Q: The target is a KTSC domain-containing protein from Acinetobacter, with this sequence: MPLLTDTTISESMLVESLENDAITHIRIIPIEGKFSVYISLNWKDGESLLVTSKKQPRFWSSLDRLFRFITDKSTNSHKLQISITAKG

The binder is a nanobody, numbered sequentially along its chain, and it starts as: EVQLVESGGGLVQPGGSLTLSCAASGFTLSDDGTAWYRQAPGKKRELVAYITSLGITIYMDSVKGRFTISRDNAKNSVYLQMNSLRAEDTAVYYCAKEGLDDSLSYDYAIYYWGQGTLVTVSS

The predicted pose of the binder on its target:
Amino acid sequence: MPLLTDTTISESMLVESLENDAITHIRIIPIEGKFSVYISLNWKDGESLLVTSKKQPRFWSSLDRLFRFITDKSTNSHKLQISITAKG
Amino acid sequence: EVQLVESGGGLVQPGGSLTLSCAASGFTLSDDGTAWYRQAPGKKRELVAYITSLGITIYMDSVKGRFTISRDNAKNSVYLQMNSLRAEDTAVYYCAKEGLDDSLSYDYAIYYWGQGTLVTVSS
């Protein structure tokens, strides 16, 4: 039985949210050698899955690059909570 | 030529401690991220701990507070300090290094793997 999120976030909205300090939590999920990303925003309930322009999950193969991306775009990175959790 | 060599595995009693080492040659560990993974018999290989090129560390919840990853740049080595060991920590532990090829958004990370070191936690 699949559990599907109805809520997604584009990369451009993620960048805008990071730049405006609108993210409360980033949850990273390892999936078969890659990483998917869920975002909690301070203005809505629930988590949003980071997706590509084609609405497919945006996977990262490098945590180092993912962390650099987040910290480069964030205006207040020390307040940002980031976790890695196993899925399933 | 790139090599990662793990060492420090062995038999330890529950509640004990063990330090794993991963020595790298042929490349500089601090240029990219480095991880410890583990694989128990009959299970998928899972991430345990990760250290970024900038020294940021992150841990899976199952080991958080008990395990510490660290890097010694002068020795080109990464360590995993394992405390309060439990039977479920029994696994082959692997050191893994991310590659440098930045064509990698999500499908192109190259990972270099060591041969693994066995940790057995048994009374």

Where do they meet?

A: The nanobody's CDR3 lies against target W60, the S61–S62 loop and R65 in the following helix. CDR2 meets that helix at L63, D64 and F67, while the framework rests on a target strand at I84. All effects on binding here are estimated from computed structures, with no experimental test.

Q: What does Y106→G in CDR3 do?

A: The candidate is inferior to the start by the score. Binder Y106 lies against target W60, and with glycine there is no reliable pose. Losing the ring and loosening the loop could both contribute.

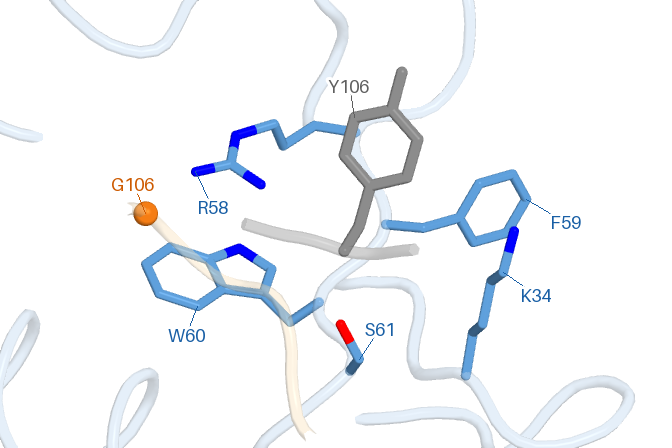
Y106→G laid onto the earlier pose, with the old side chain gray, the new residue orange and target residues, including W60 and S61, blue. Only one of the repeated predictions is pictured each time, with dashes for its possible hydrogen bonds; the description keeps to bonds found in a majority of the models.

Q: How about G33→F in CDR1 with Y50→V in CDR2?

A: The predicted effect is negative. Binder G33 grazes target D64, while Y50 covers target L63 and hydrogen-bonds to the D64 backbone. Valine cannot make that bond and phenylalanine may crowd the site, but the new placement is uncertain.

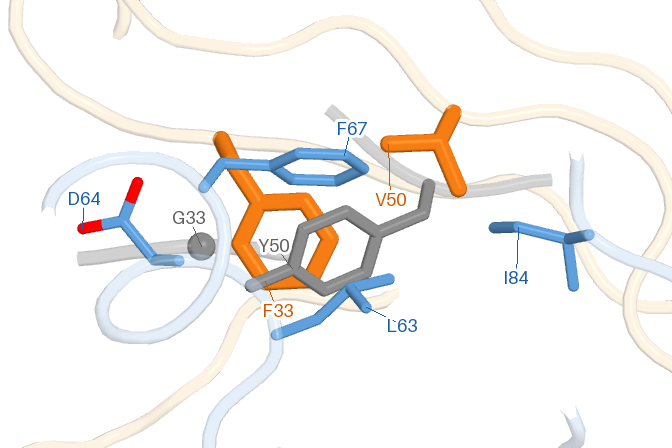
G33→F and Y50→V near target L63, D64, F67 and I84.

Q: And G33→K with L54→K in CDR2?

A: This pair is far inferior by the score. Both original residues only brush target D64. Lysines might seem suited to an acidic neighbor, yet no dependable pose emerges, perhaps because target R68 is also close.

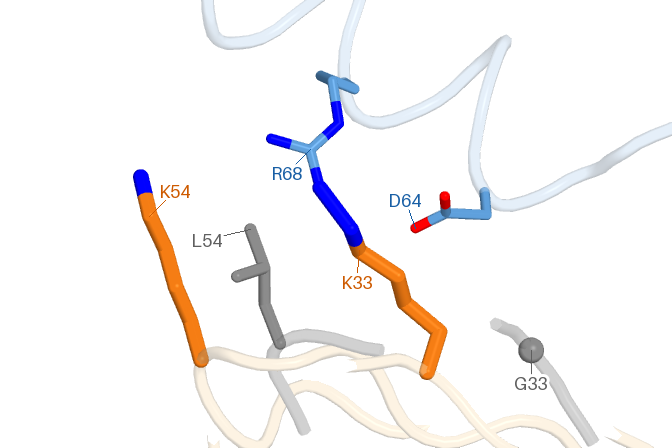
G33→K and L54→K near target D64 and R68.

Q: What comes of L100→I in CDR3?

A: The predicted effect is neutral, so the start remains the running best. Isoleucine sits more fully against target R65, and binder S53 gains a hydrogen bond to target R68. However, binder E98 approaches the like charge of target D64, possibly offsetting those gains.

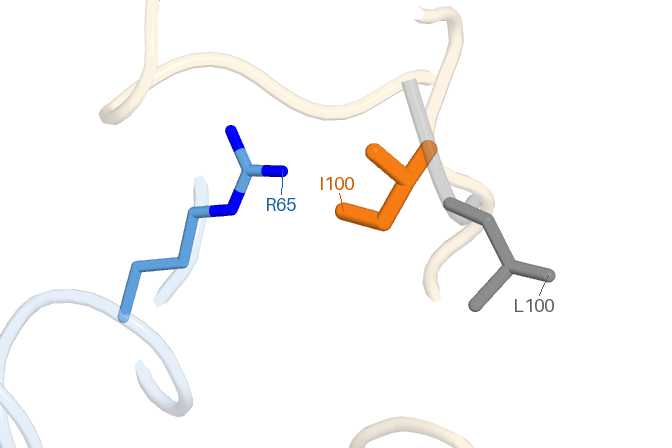
L100→I beside target R65.

Q: What about T52→H in CDR2 with S105→Y in CDR3?

A: The predicted effect is strongly negative. Binder T52 rests against target F67, whereas S105 has no steady partner. Either ring might be too bulky, but without a trustworthy pose the cause stays open.

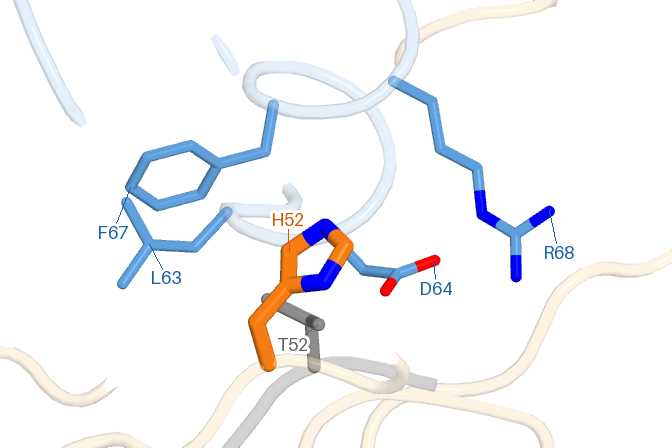
T52→H near target L63, D64, F67 and R68.

Q: How does Y50→T fare alone?

A: It is inferior by the score, and its placement is unresolved. Threonine keeps a hydroxyl but is probably too short to cover target L63 and reach the D64 backbone as tyrosine does.

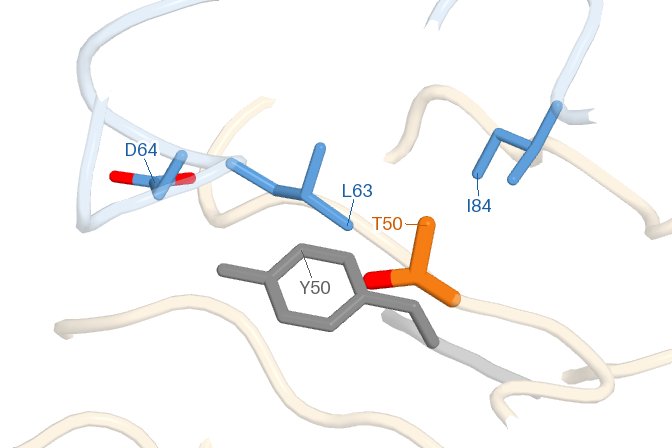
Y50→T near target L63, D64 and I84.

Q: And T52→N with D107→L in CDR3?

A: By the score, the candidate is far inferior, and it has no settled pose. Asparagine puts a more polar group by target F67. Binder D107 bonds to target S61 through its backbone, which leucine could disturb indirectly. Either mutation may be responsible.

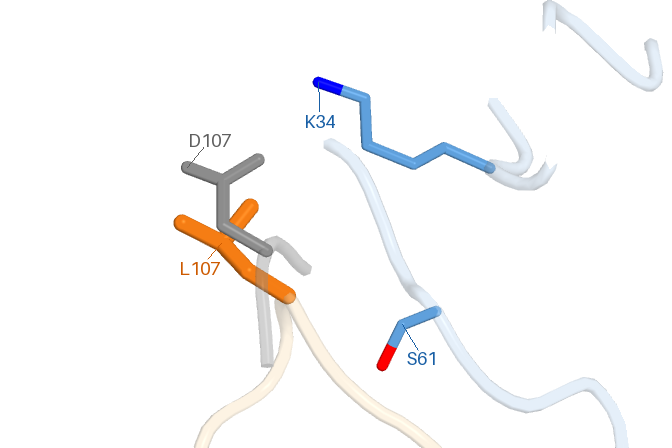
D107→L near target K34 and S61.

Q: What happens with D102→E in CDR3?

A: The score is essentially unchanged, and the mutation is not kept. The salt bridge to target R65 disappears, as does the backbone bond from binder Y108 to target S61, while binder S53 gains a bond to target R68. That salt bridge appears dispensable.

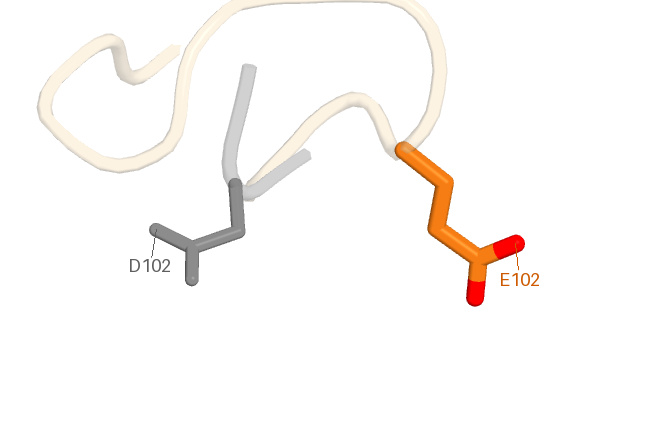
D102→E, with the old binder laid onto the new pose.

Q: How about D101→E and Y106→D, both in CDR3?

A: Their predicted effect is negative. Binder D101 has no stable contact, so replacing the ring against target W60 with a small acid is the likelier cause, though the new pose is too uncertain to tell.

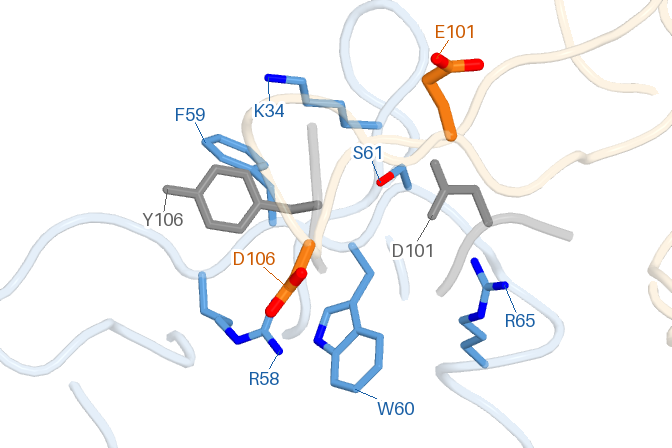
D101→E and Y106→D laid onto the earlier pose, near target R58, W60 and R65.

Q: And G99→D with Y106→S in the same loop?

A: The pair is inferior by the score and cannot be placed reliably. Serine offers target W60 little surface. Binder G99 has no steady partner, but replacing a glycine may restrict the loop's shape.

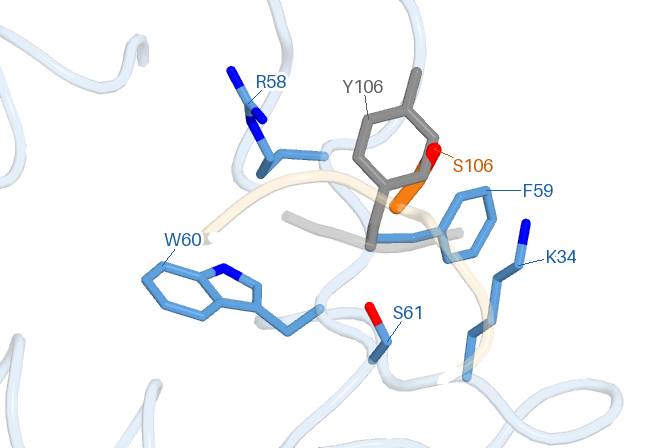
Y106→S near target R58, W60 and S61.

Q: What do S105→G and D107→S do together?

A: This candidate is superior by the score and becomes the running best. Where D107 offers only a backbone bond to target S61, S107 hydrogen-bonds to target R58, lies against W60 and pairs backbone to backbone with S61 and S62. Binder G105 just grazes target R65.

Elsewhere, binder K44 forms a salt bridge with target E32 and binder S53 bonds to target R68, while binder Y108 loses its bond to S61. The smaller residues may let CDR3 settle closer, though neither can be credited alone.

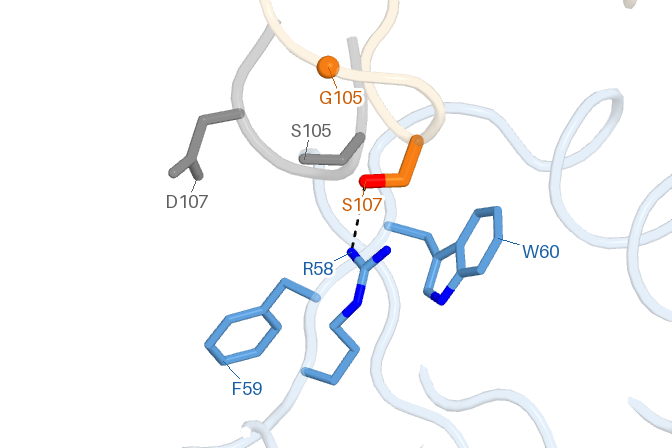
S105→G and D107→S near target R58, F59 and W60, with the old binder laid onto the new pose.

Q: From there, what about Y50→I with Y108→H in CDR3?

A: The predicted effect is negative. Isoleucine still touches target L63 but loses the bond to the D64 backbone, a plausible cost. Histidine, like Y108, only skims target S61 and S62. Binder I58 also leaves target S83, and binder E98 nears the like charge of D64.

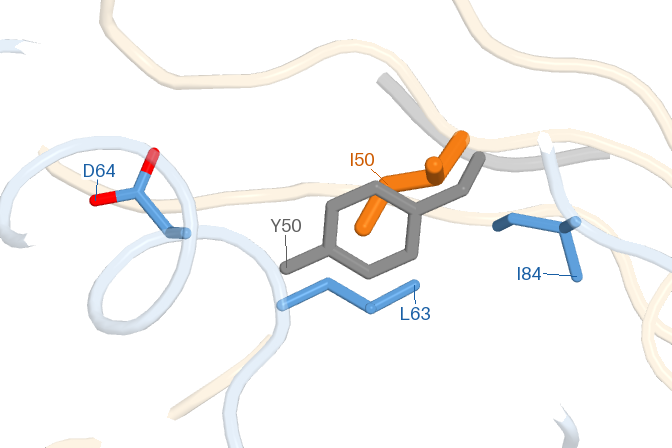
Y50→I near target L63, D64 and I84.

Q: And L100→Y with Y108→E?

A: The predicted effect is positive, and both carry forward. Binder Y100 keeps leucine's contact with target R65 and adds packing and a hydrogen bond at S62. Binder E108 turns a glancing contact into a hydrogen bond with target S61. Polar groups seem to suit these serines, even though binder D102 loses its salt bridge to R65.

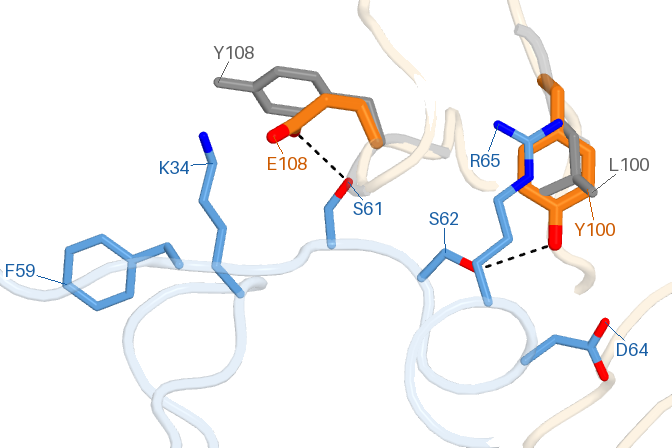
L100→Y and Y108→E near target S61, S62 and R65.

Q: What does Y106→S do by itself in this design?

A: It is inferior to the running best by the score. Serine retains the backbone bond that Y106 now makes to target R65, and binder G105 gains one there too. But the packing against target W60 goes, along with binder E108's bond to target S61, suggesting that backbone bonds cannot replace the ring.

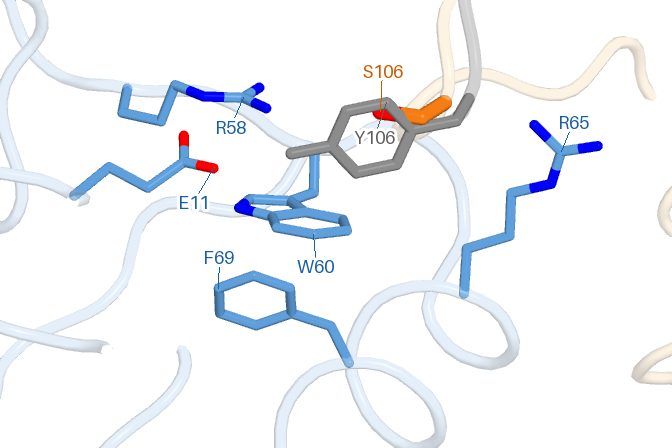
Y106→S near target R58, W60, R65 and F69.

Q: How does L54→F in CDR2 fare?

A: It is superior by the score and joins the running best. Leucine has no steady contact, whereas phenylalanine lies against target F67 and R68. Its flat ring probably suits both an aromatic neighbor and arginine's long side chain. Binder L47 also gains contact with target F35, while binder Y100 loses its bond to target S62.

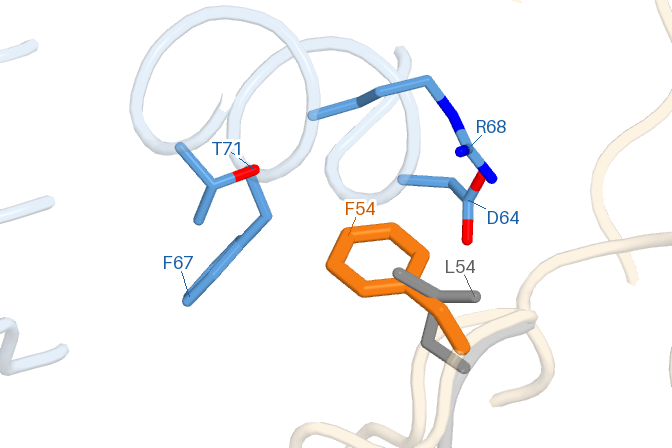
L54→F near target D64, F67, R68 and T71.

Q: What about G33→I with Y100→F?

A: The predicted effect is strongly negative, with no credible pose. Phenylalanine could in principle preserve Y100's contact with target R65, so crowding by isoleucine beside target D64 is a reasonable suspicion. Position 33 is never changed alone, however.

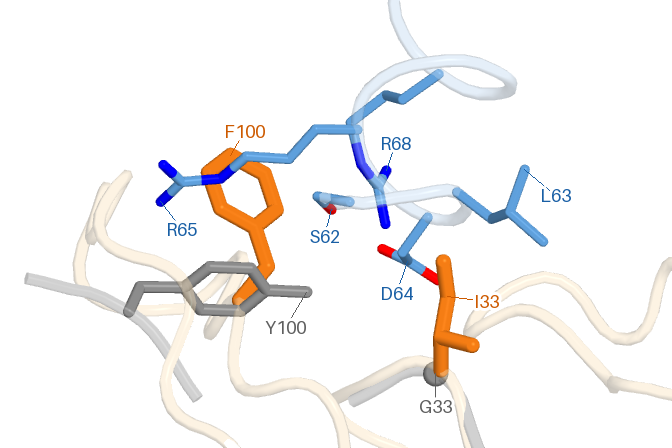
G33→I and Y100→F laid onto the earlier pose, near target S62, D64 and R65.

Q: And Y106→P?

A: By the score, it is inferior. Proline only brushes target W60 and R65, and the backbone bond to R65 is gone. Binder L47, E98 and E108 also lose contacts with target F35, D64 and S61 respectively, so the constrained loop may shift the wider interface.

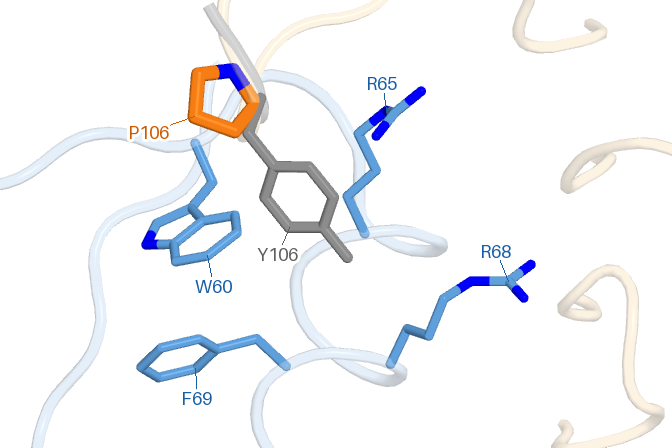
Y106→P near target W60, R65, R68 and F69.

Q: What follows from Y106→G with S107→D?

A: The candidate is far inferior by the score. Both positions are left with only backbone bonds to target R65, giving up the packing on W60 and the bonds to R58, S61 and S62. Binder A109 gains contact with S61, but binder L47, Y50 and M60 lose some packing. The original pair appears to anchor CDR3.

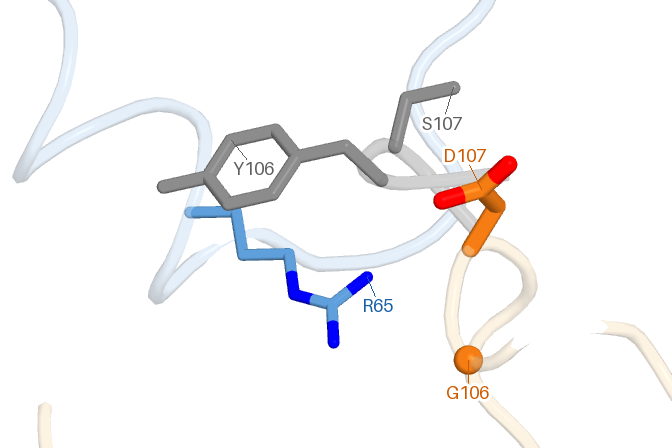
Y106→G and S107→D near target R65, with the old binder laid onto the new pose.

Q: How about S53→D and F54→W in CDR2?

A: Their predicted effect is strongly negative. Tryptophan keeps the contacts with target F67 and R68. Aspartate keeps the backbone bond to target D64 and forms a salt bridge with R68, but replaces serine's side-chain bond to D64 with a like charge. Binder E98 also nears D64, and binder L47 leaves target F35. Repulsion is a likely cause, although tryptophan's bulk may contribute.

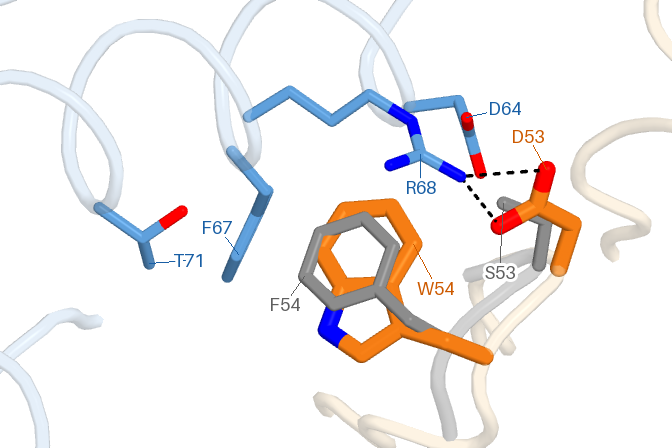
S53→D and F54→W near target D64, F67, R68 and T71.

Q: Which design is best overall?

A: The one carrying L54→F, L100→Y, S105→G, D107→S and Y108→E. It is far superior to the start by the score, and its interface is confidently predicted. Its sequence is: EVQLVESGGGLVQPGGSLTLSCAASGFTLSDDGTAWYRQAPGKKRELVAYITSFGITIYMDSVKGRFTISRDNAKNSVYLQMNSLRAEDTAVYYCAKEGYDDSLGYSEAIYYWGQGTLVTVSS

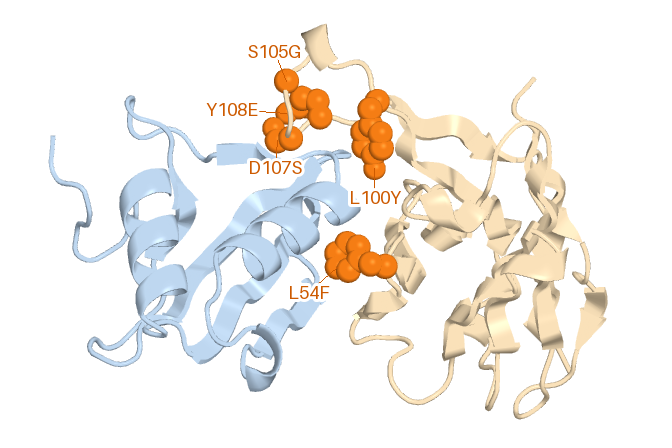
The whole final complex, with the target pale blue, the binder pale orange and the side chains that differ from the start as orange spheres.

Q: What does this target want from a binder?

A: Along the target helix, the predictions favor aromatic packing with well-placed hydroxyls. Binder Y50 covers target L63 and bonds to the D64 backbone, binder F54 meets target F67 and R68, and a neutral S53 bonds to both D64 and R68. Binder T52, I56 and I58 also surround F67, while the hydrophobic L47 and M60 cover target I84.

In CDR3, they favor tyrosine at 106 against target W60 and R65, and hydrogen bonds to the S61–S62 loop from binder E98, S107, E108, A109 and Y111. The small G105 and S107 are supported as a pair, as are Y100 and E108.

They disfavor replacing binder Y50 or Y106. On the less direct evidence of paired mutations, they also argue against bulk at binder position 33, histidine or asparagine at 52, leucine or aspartate at 107, and an acid at 53 beside target D64.